Q: The target is a HAMP domain-containing protein from Pseudomonadota, possibly just one domain of it: SLVIGMRLAKRFIVPINFLAEAAKKISHGDLSARAYDNRIHSAEMSELLYNFNDMAQKLEVSVKNAHVWNAAIAHELRTPITVSYT

The starting design is a 94-residue minibinder: DEEEEEEEEEERRKRLEELARKTTRKIVRNFAKALKDFIKKVAKKVAKAAKKGGKGDEEEAEAEVRQELKNVIALFGGFKHVAMGVIRKMAKKA

Co-folded model of the target and the binder:
């Protein structure tokens, strides 16, 4: 029914569309774009939105202030987690 | 000479910034394409459930959408890993 379709769309489609629009803006050069949605979401959706915005912030900082970001990354790269991927 | 050294550092920083912008756009563009595909899959499942209208059909559609969302989360983990790796490489070259 319409109620079922609206409930599923609000829960899953709308938040992912915010994410897709933010990603599209970043891909066209707007590194400040973020995916904010103040609705109640599933735990999985909330985790995805948070992690995307966190990655976007780190990428923006890296681009705008490479030398400062390099120093911070060098400090972070001494952790075991970072070494496991290089 | 300090003036020449400062100009070379500024040019290096500018090139690093351009590389970071280009790499960021490419990574995020691929992720945006995956999200577009996810939206298409979810829209089909939602339309099917809305057409049938039963409680069991809604629960089945939600379970299928949750599985697709888990797949998108895993895919994003891969893109995040690549993005952090690129940032790490830029730090080493600077």
């Amino acid at each position: 029914s319409l109620v079922i379709g609206m409930r599923l769309a609000k829960r899953f489609i709308v938040p992912i569309n915010f994410l897709a629009e933010a990603a599209k803006k970043i891909s066209h050069g707007d590194l400040s774009a973020r995916a904010y949605d103040n609705r109640i979401h599933s735990a999985e959706m909330s985790e995805l939105l948070y992690n995307f915005n966190d990655m976007a912030q780190k990428l923006e900082v890296s681009v705008k202030n490479a030398h400062v970001w390099n120093a911070a990354i060098a400090h972070e790269l001494r952790t075991p987690i970072t070494v496991s991927y290089t | 000479d300090e003036e020449e050294e400062e100009e070379e550092e500024e040019e290096r920083r500018k090139r690093l910034e351009e590389l970071a912008r280009k790499t960021t756009r490419k990574i995020v563009r691929n992720f945006a394409k995956a999200l577009k595909d996810f939206i298409k899959k979810v829209a089909k499942k939602v339309a099917k459930a809305a057409k049938k209208g039963g409680k069991g059909d809604e629960e089945e559609a939600e379970a299928e959408v949750r599985q697709e969302l888990k797949n998108v989360i895993a895919l994003f983990g891969g893109f995040k890993h690549v993005a952090m790796g690129v940032i790490r490489k830029m730090a080493k070259k600077a």

A: Every structure and binding effect discussed here is a computed prediction, and none has been measured.

Q: The first variant changes the binder's first helix with p.Arg25Val and p.Val28Phe. The starting design has no reliable pose to show what the old residues touch. What happens?

A: The modelled interaction gets much stronger, and this becomes the parent sequence. Val25 rests on target Ser27, while Phe28 settles among target Ala23, Ile26, Phe52, Met55, Ala56 and Leu59. A large ring probably anchors the binder in this hydrophobic pocket, though the two changes arrive together.

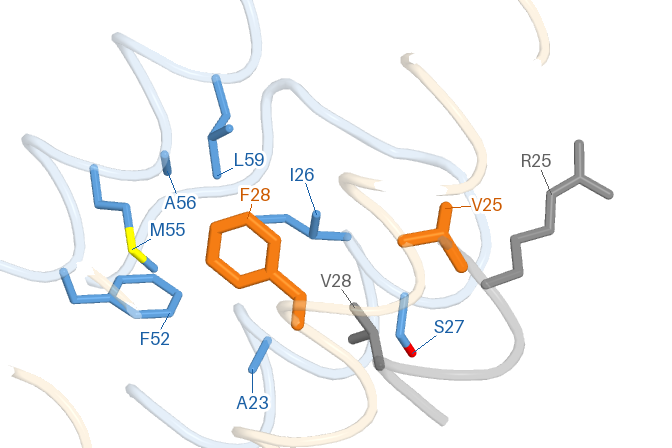
Binder changes p.Val28Phe and p.Arg25Val, with old side chains gray, new ones orange, and target residues, including Ile26, Ser27 and Phe52, blue. Here and below, any dashes link polar atoms that lie close in one sampled model; a bond that most other predictions lack is treated as absent in the text.

Q: What about p.Glu2Pro, p.Val46Ile and p.Val65Ile? Glu2 has no lasting contact, Val46 meets target Gly5 and Leu8, and Val65, in the second helix, meets target Phe12.

A: A large predicted gain makes this the new parent sequence. Ile46 additionally reaches target Ala9 and Ile13, Ile65 stays on Phe12, and Pro2 remains free. Slightly larger hydrophobic side chains plausibly fill this patch better.

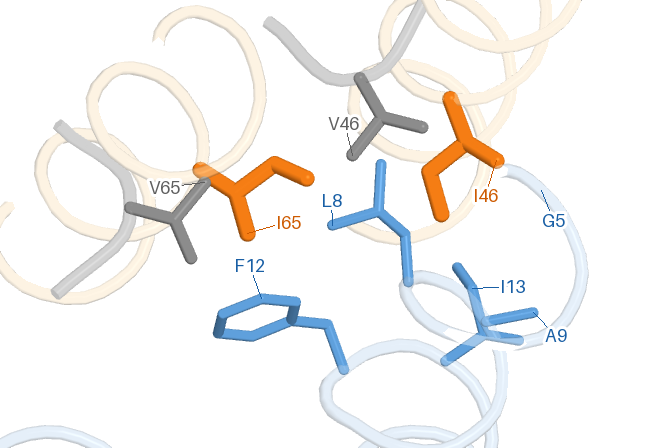
Changes p.Val46Ile and p.Val65Ile near target Leu8, Ala9, Phe12 and Ile13.

Q: Take p.Ile46Arg and p.Glu62Arg. Ile46 covers that patch, while Glu62 forms a salt bridge with target Arg11 and lies against Phe12.

A: This ranks far lower and is dropped. Arg46 only grazes target Met6 and Ala9, and Arg62 only grazes Leu8. Losing both the hydrophobic packing and the opposite charge for Arg11 is the likely cost.

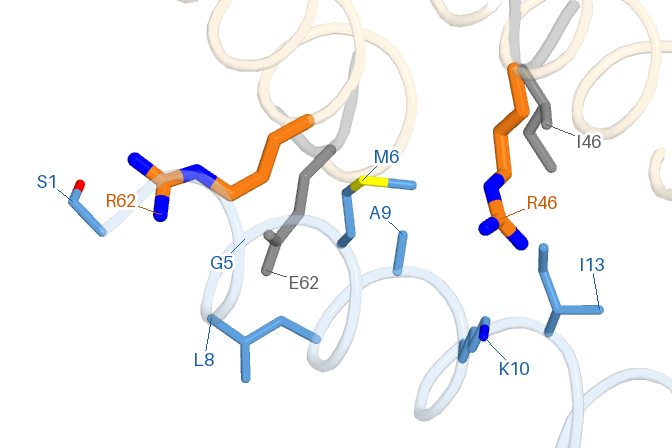
Changes p.Ile46Arg and p.Glu62Arg near target Leu8, Ala9 and Ile13, with the old binder laid onto the new pose.

Q: And p.Thr24Val, p.Val42Ile and p.Met90Tyr? Thr24 touches target Leu59, Val42 touches target Ile13, and Met90 brushes target Ser62.

A: The ranking hardly moves, so the parent sequence stays. Val24 adds target Val63 and Ile42 adds target Phe12, but Tyr90 finds no partner and binder Ile46 loses target Ala9. These small shifts may cancel.

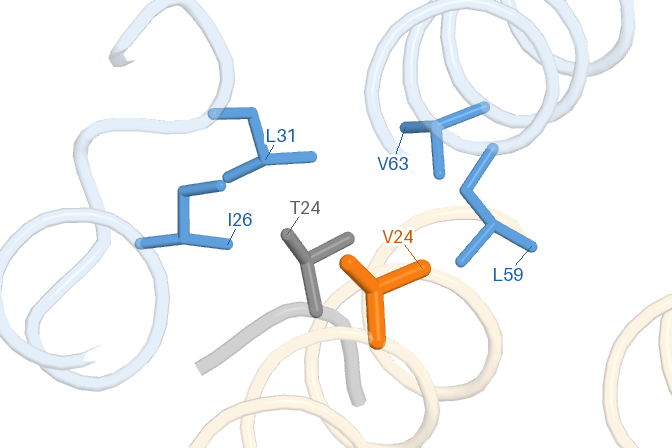
Change p.Thr24Val beside target Leu59 and Val63.

Q: How do p.Thr24Ile, p.Val25Arg and p.Gly56Glu fare? Thr24 sits on target Leu59, Val25 on target Ser27, and Gly56 has no stable contact.

A: The prediction is about level, and nothing is kept. Ile24 still meets Leu59, Arg25 lies on target Ser27 and Gly29, and Glu56 stays free. Since the original arginine returns without evident cost, Phe28 probably drives the first gain.

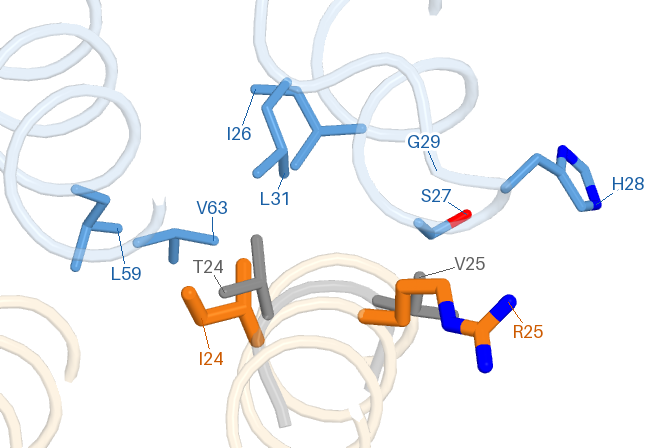
Changes p.Thr24Ile and p.Val25Arg near target Ser27, Gly29 and Leu59, with the old binder laid onto the new pose.

Q: Consider p.Leu16Ile, p.Phe28Thr and p.Arg29Glu. Phe28 fills its pocket, while Leu16 and Arg29 skim target Ala66 and Ser27, respectively.

A: The variant is predicted to bind far more weakly and is discarded. Ile16 meets Ala66, and Glu29 still skims Ser27. Thr28 hydrogen-bonds to the Ser27 backbone but packs only against target Ile26 and Ser27, which seems poor compensation for vacating the pocket.

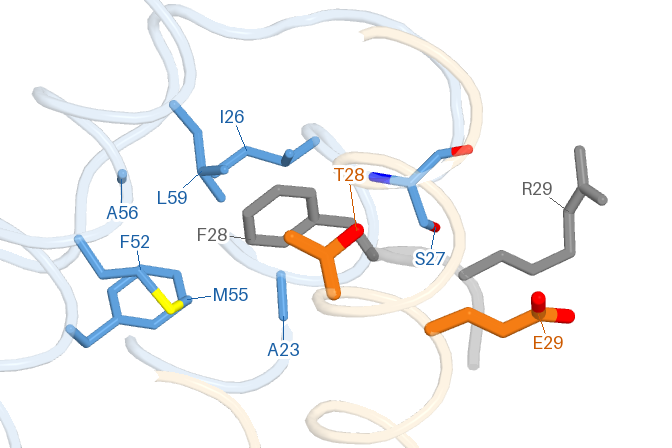
Changes p.Phe28Thr and p.Arg29Glu by target Ile26, Ser27 and Phe52.

Q: What of p.Ala83Ser with p.Met90Tyr? Ala83 lies against target Met55 and Leu59, and Met90 is just within reach of target Ser62.

A: They are computed to be roughly neutral and are not kept. Ser83 hardly reaches Leu59, and Tyr90 has no steady partner. A new salt bridge from binder Lys80 to target Asp54 may offset the lost packing.

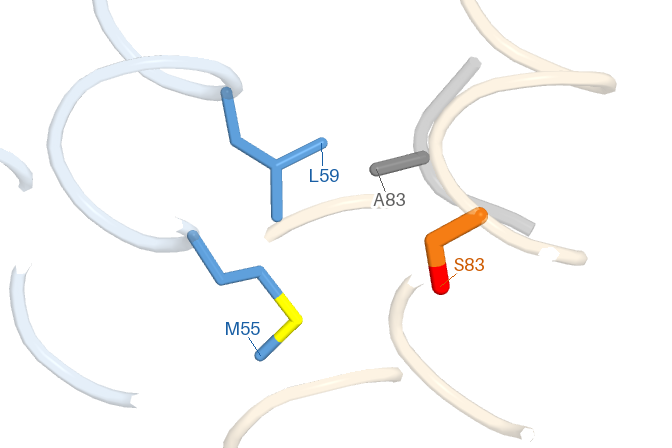
Change p.Ala83Ser beside target Met55 and Leu59.

Q: Next come p.Glu62Ile, p.Arg66Lys and p.Ala91Gly. Glu62 and Arg66 form salt bridges with target Arg11 and Glu44, respectively, and both touch target Phe12. Ala91 meets target Trp69.

A: There is a clear predicted loss, so the parent sequence stands. Ile62 packs against target Leu8 and Phe12, Lys66 sits near the like-charged Arg11, and Gly91 almost loses Trp69. Both salt bridges vanish, and leaving Arg11 beside a positive charge with no acidic partner may matter.

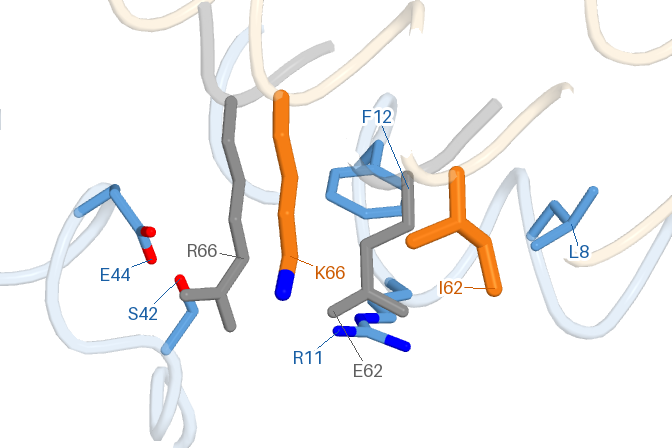
Changes p.Arg66Lys and p.Glu62Ile among target Arg11, Phe12 and Glu44.

Q: What follows from p.Ala32Pro, p.Leu35Phe and p.Ala43Val? Ala32 touches target Ala23, Leu35 touches target Leu19 and Ala20, and Ala43 grazes target Ile13.

A: The modelled interaction gets weaker, and the variant is set aside. Pro32 and Val43 keep the old contacts, and Phe35 even adds target Ile16 and Phe52. The contacts don't explain the loss, although proline may strain the binder's helix.

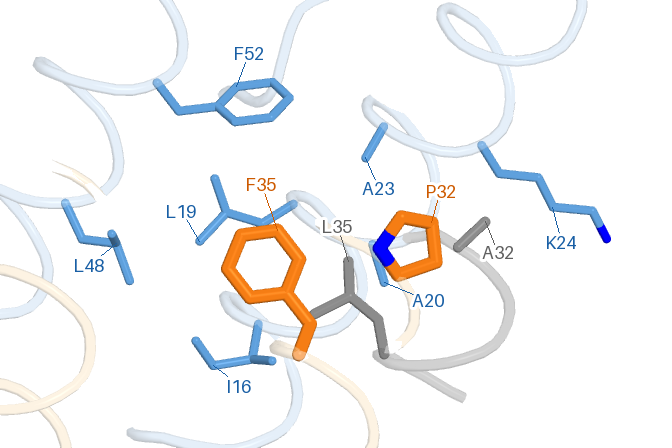
Changes p.Leu35Phe and p.Ala32Pro near target Leu19, Ala20 and Ala23.

Q: Now p.Phe28Tyr, p.Lys80Met and p.Arg88Lys. Phe28 occupies the pocket, Lys80 leans on target Met55, and Arg88 has no regular partner.

A: This ranks alongside the parent sequence without replacing it. Tyr28 retains most of the pocket and hydrogen-bonds to the backbone of target Ala56. Met80 stays on Met55, and Lys88 brushes target Ala74. The pocket apparently accepts either ring.

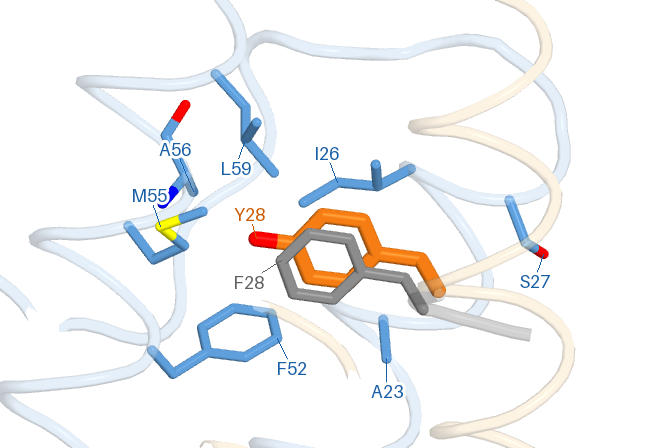
Change p.Phe28Tyr among target Ile26, Phe52, Ala56 and Leu59.

Q: How about p.Val25Leu and p.Phe28Ser? Val25 rests on target Ser27, at the edge of the pocket holding Phe28.

A: The pair is computed to be unfavorable and is dropped. Leu25 keeps Ser27, but Ser28 reaches only target Ile26 and Ser27. Like threonine, serine is presumably too small and polar to fill the space.

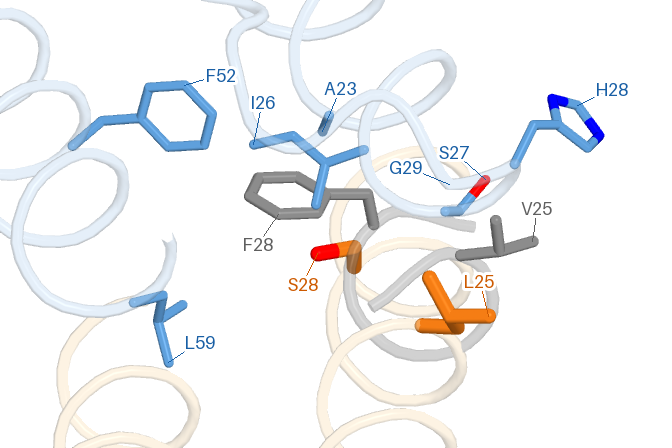
Changes p.Phe28Ser and p.Val25Leu near target Ile26, Ser27 and Phe52.

Q: Another variant combines p.Val42Met, p.Ala43Glu and p.Arg66His. Val42 packs against target Ile13, which Ala43 skims, and Arg66 contacts target Phe12 and pairs with Glu44.

A: A large predicted loss leaves the parent sequence in place. Met42 adds Phe12, Glu43 still skims Ile13, and His66 keeps only Phe12. Binder Lys70 also loses target Glu44. Loosening around Glu44 could contribute, as could an acid near hydrophobic Ile13, but neither is isolated.

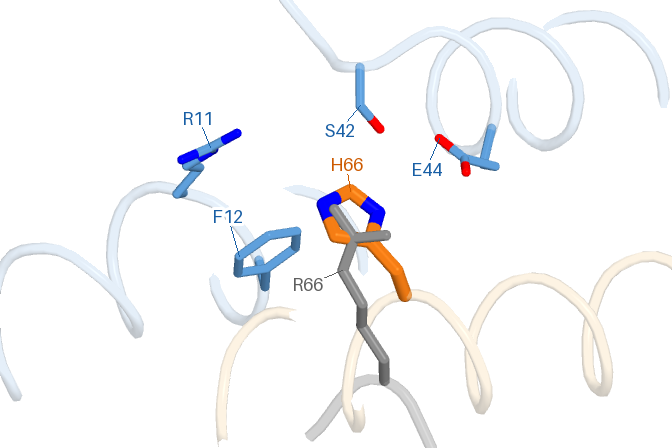
Change p.Arg66His near target Phe12 and Glu44.

Q: What do p.Thr24Ile, p.Phe28Ile and p.Met90Ile do? Thr24 meets target Leu59, Phe28 spans the pocket, and Met90 brushes target Ser62.

A: The variant ranks lower and is not kept. The pose shifts, with Ile24 still on Leu59 and Ile90 free. Ile28 touches part of the pocket but misses target Phe52, Ala56 and Leu59, suggesting that hydrophobicity without a ring's reach is insufficient.

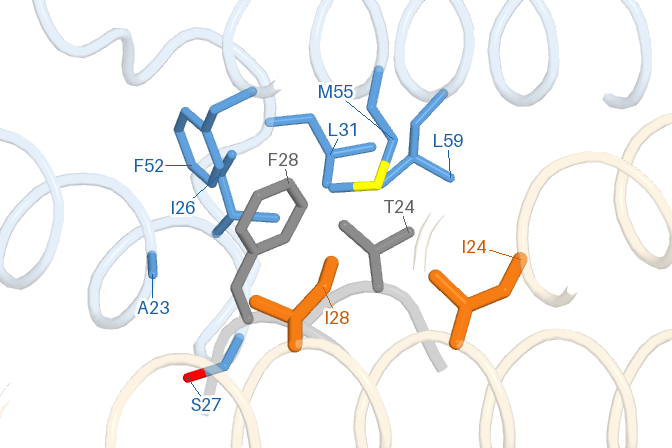
Changes p.Phe28Ile and p.Thr24Ile near target Ile26, Phe52 and Leu59.

Q: And p.Ala49Arg, p.Glu62Trp and p.Leu69Val? Ala49 grazes target Ser1, Ile4 and Leu8, Glu62 pairs with target Arg11, and Leu69 lies on target Phe12, Glu44 and Met45.

A: The modelled interaction gets much weaker, so these are discarded. In a shifted pose, Arg49 holds nothing, Trp62 meets only target Leu8, and Val69 keeps only Phe12. Binder Glu58 also loses its salt bridge to target Arg7. Lost charge pairing and thinner packing probably both count.

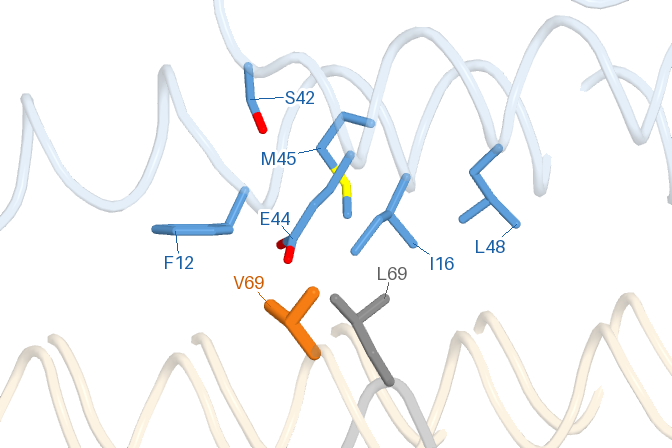
Change p.Leu69Val near target Phe12, Glu44 and Met45.

Q: Suppose the changes are p.Phe28Arg, p.Phe38His and p.Ile87Leu. Phe28 is in the pocket, Phe38 on target Ile16, and Ile87 on target Trp69.

A: That is computed to be highly unfavorable, and the parent sequence stays. No trustworthy pose emerges, so new contacts are unknown. A charged arginine in place of the hydrophobic anchor is a plausible cause.

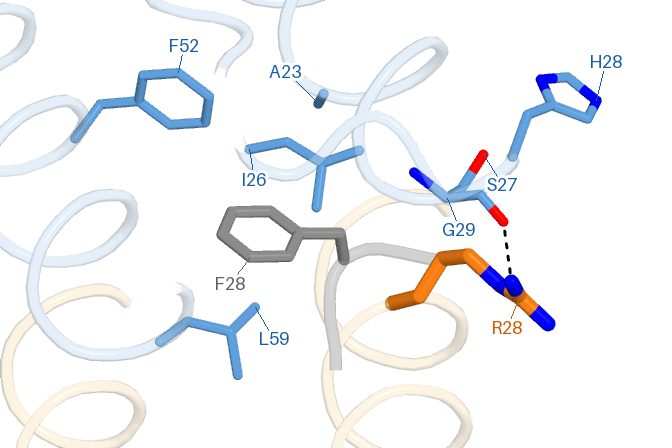
Change p.Phe28Arg with target Ala23, Ile26, Phe52 and Leu59.

Q: What about p.Arg29Glu, p.Ile39Val and p.Leu69Phe? Arg29 skims target Ser27, Ile39 touches target Ile16 and Asn17, and Leu69 touches target Phe12, Glu44 and Met45.

A: The variant is predicted to bind more weakly and is dropped. Glu29 still skims Ser27, and Val39 loses Asn17. Phe69 adds target Ile16 and Leu48, but binder Arg66 loses Phe12 and Lys70 loses Glu44. The ring may crowd its neighbors.

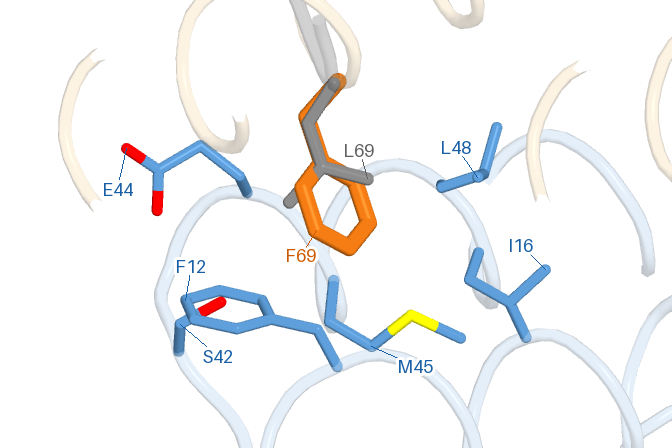
Change p.Leu69Phe among target Phe12, Ile16, Met45 and Leu48.

Q: How do p.Phe28Arg, p.Arg29Asn and p.Ala50His compare? Phe28 holds the pocket, Arg29 brushes target Ser27, and Ala50 shares a backbone hydrogen bond with target Ser1.

A: They rank far lower and are not kept. Again the pose is too uncertain to assign contacts. Arg28 is common to both such variants, strengthening the inference that the pocket rejects a charge.

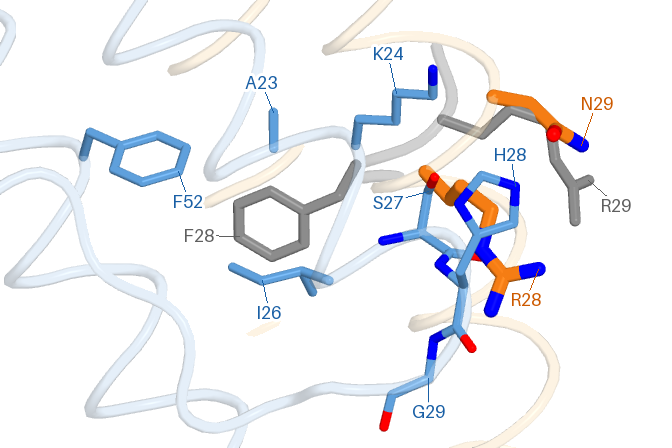
Changes p.Phe28Arg and p.Arg29Asn near target Ile26, Ser27 and Phe52, with the variant laid onto the earlier design's pose.

Q: Take p.Asp1Ser, p.Phe38Tyr and p.Ala94Thr. Phe38 rests on target Ile16, and neither terminal residue has a lasting contact.

A: The modelled interaction gets clearly stronger, making this the parent sequence. Tyr38 keeps Ile16, adds packing on target Phe12 and hydrogen-bonds to its backbone. The binder's ends remain free, so the added hydroxyl is the likeliest contributor, though it is not tested alone.

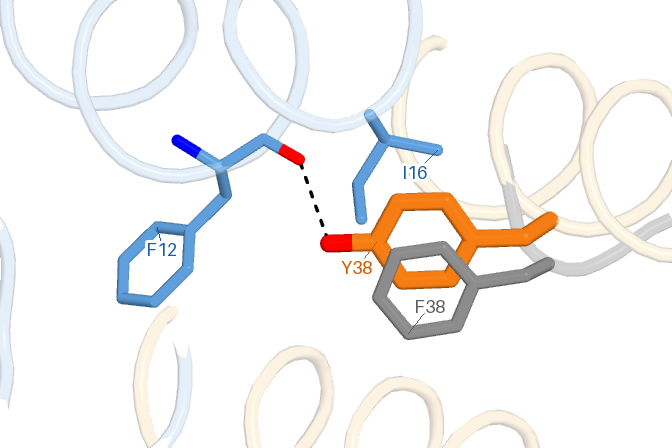
Change p.Phe38Tyr beside target Phe12 and Ile16.

Q: And p.Glu6Ser, p.Lys36Gln and p.Arg66Glu? Glu6 touches target Leu77, and Lys36 is near the like-charged target Lys24. Arg66 lies on target Phe12 and pairs with Glu44, but is also close to Arg11.

A: Predicted binding is essentially unchanged, and the parent sequence stays. Ser6 and Gln36 have no steady contacts, while Glu66 keeps Phe12 and pairs with Arg11 instead. One salt bridge seems able to replace the other, so the link to Glu44 looks dispensable.

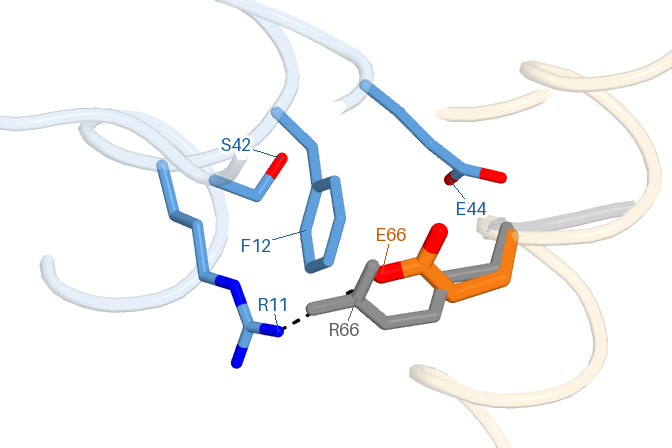
Change p.Arg66Glu among target Arg11, Phe12 and Glu44.

Q: Which design ranks highest overall?

A: The one carrying p.Asp1Ser, p.Glu2Pro, p.Arg25Val, p.Val28Phe, p.Phe38Tyr, p.Val46Ile, p.Val65Ile and p.Ala94Thr. It ranks far above the start and has a confidently predicted interface: SPEEEEEEEEERRKRLEELARKTTVKIFRNFAKALKDYIKKVAKKIAKAAKKGGKGDEEEAEAEIRQELKNVIALFGGFKHVAMGVIRKMAKKT

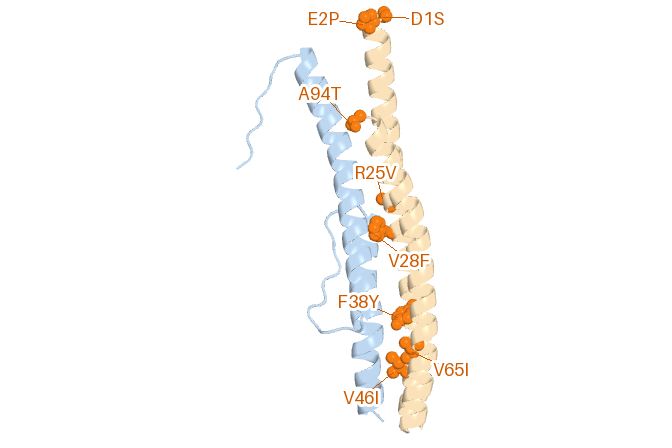
The final complex, with the target pale blue, the binder pale orange, and side chains that differ from the start as orange spheres.

Q: What does this target want from a binder?

A: Above all, the predictions favor phenylalanine or tyrosine at binder position 28, filling the pocket lined by target Ile26, Phe52, Met55 and Leu59. They also favor hydrophobic cover for target Leu8, Phe12, Ile13 and Ile16 from binder Ile46, Ile65 and Tyr38, the last adding a backbone hydrogen bond. Binder Leu35, Ile39, Leu69 and Phe76 extend the modelled packing, while Glu58 and Glu62 supply acidic partners for target Arg7 and Arg11.

Binder positions 24, 25 and 90 look tolerant, and position 66 accepts arginine or glutamate. The predictions disfavor small, branched or charged residues at 28. Less certainly, because changes come in groups, they disfavor arginine at 46, replacing Glu62, resizing Leu69 and proline in the middle of a helix. Extra contacts alone do not reliably bring a predicted gain.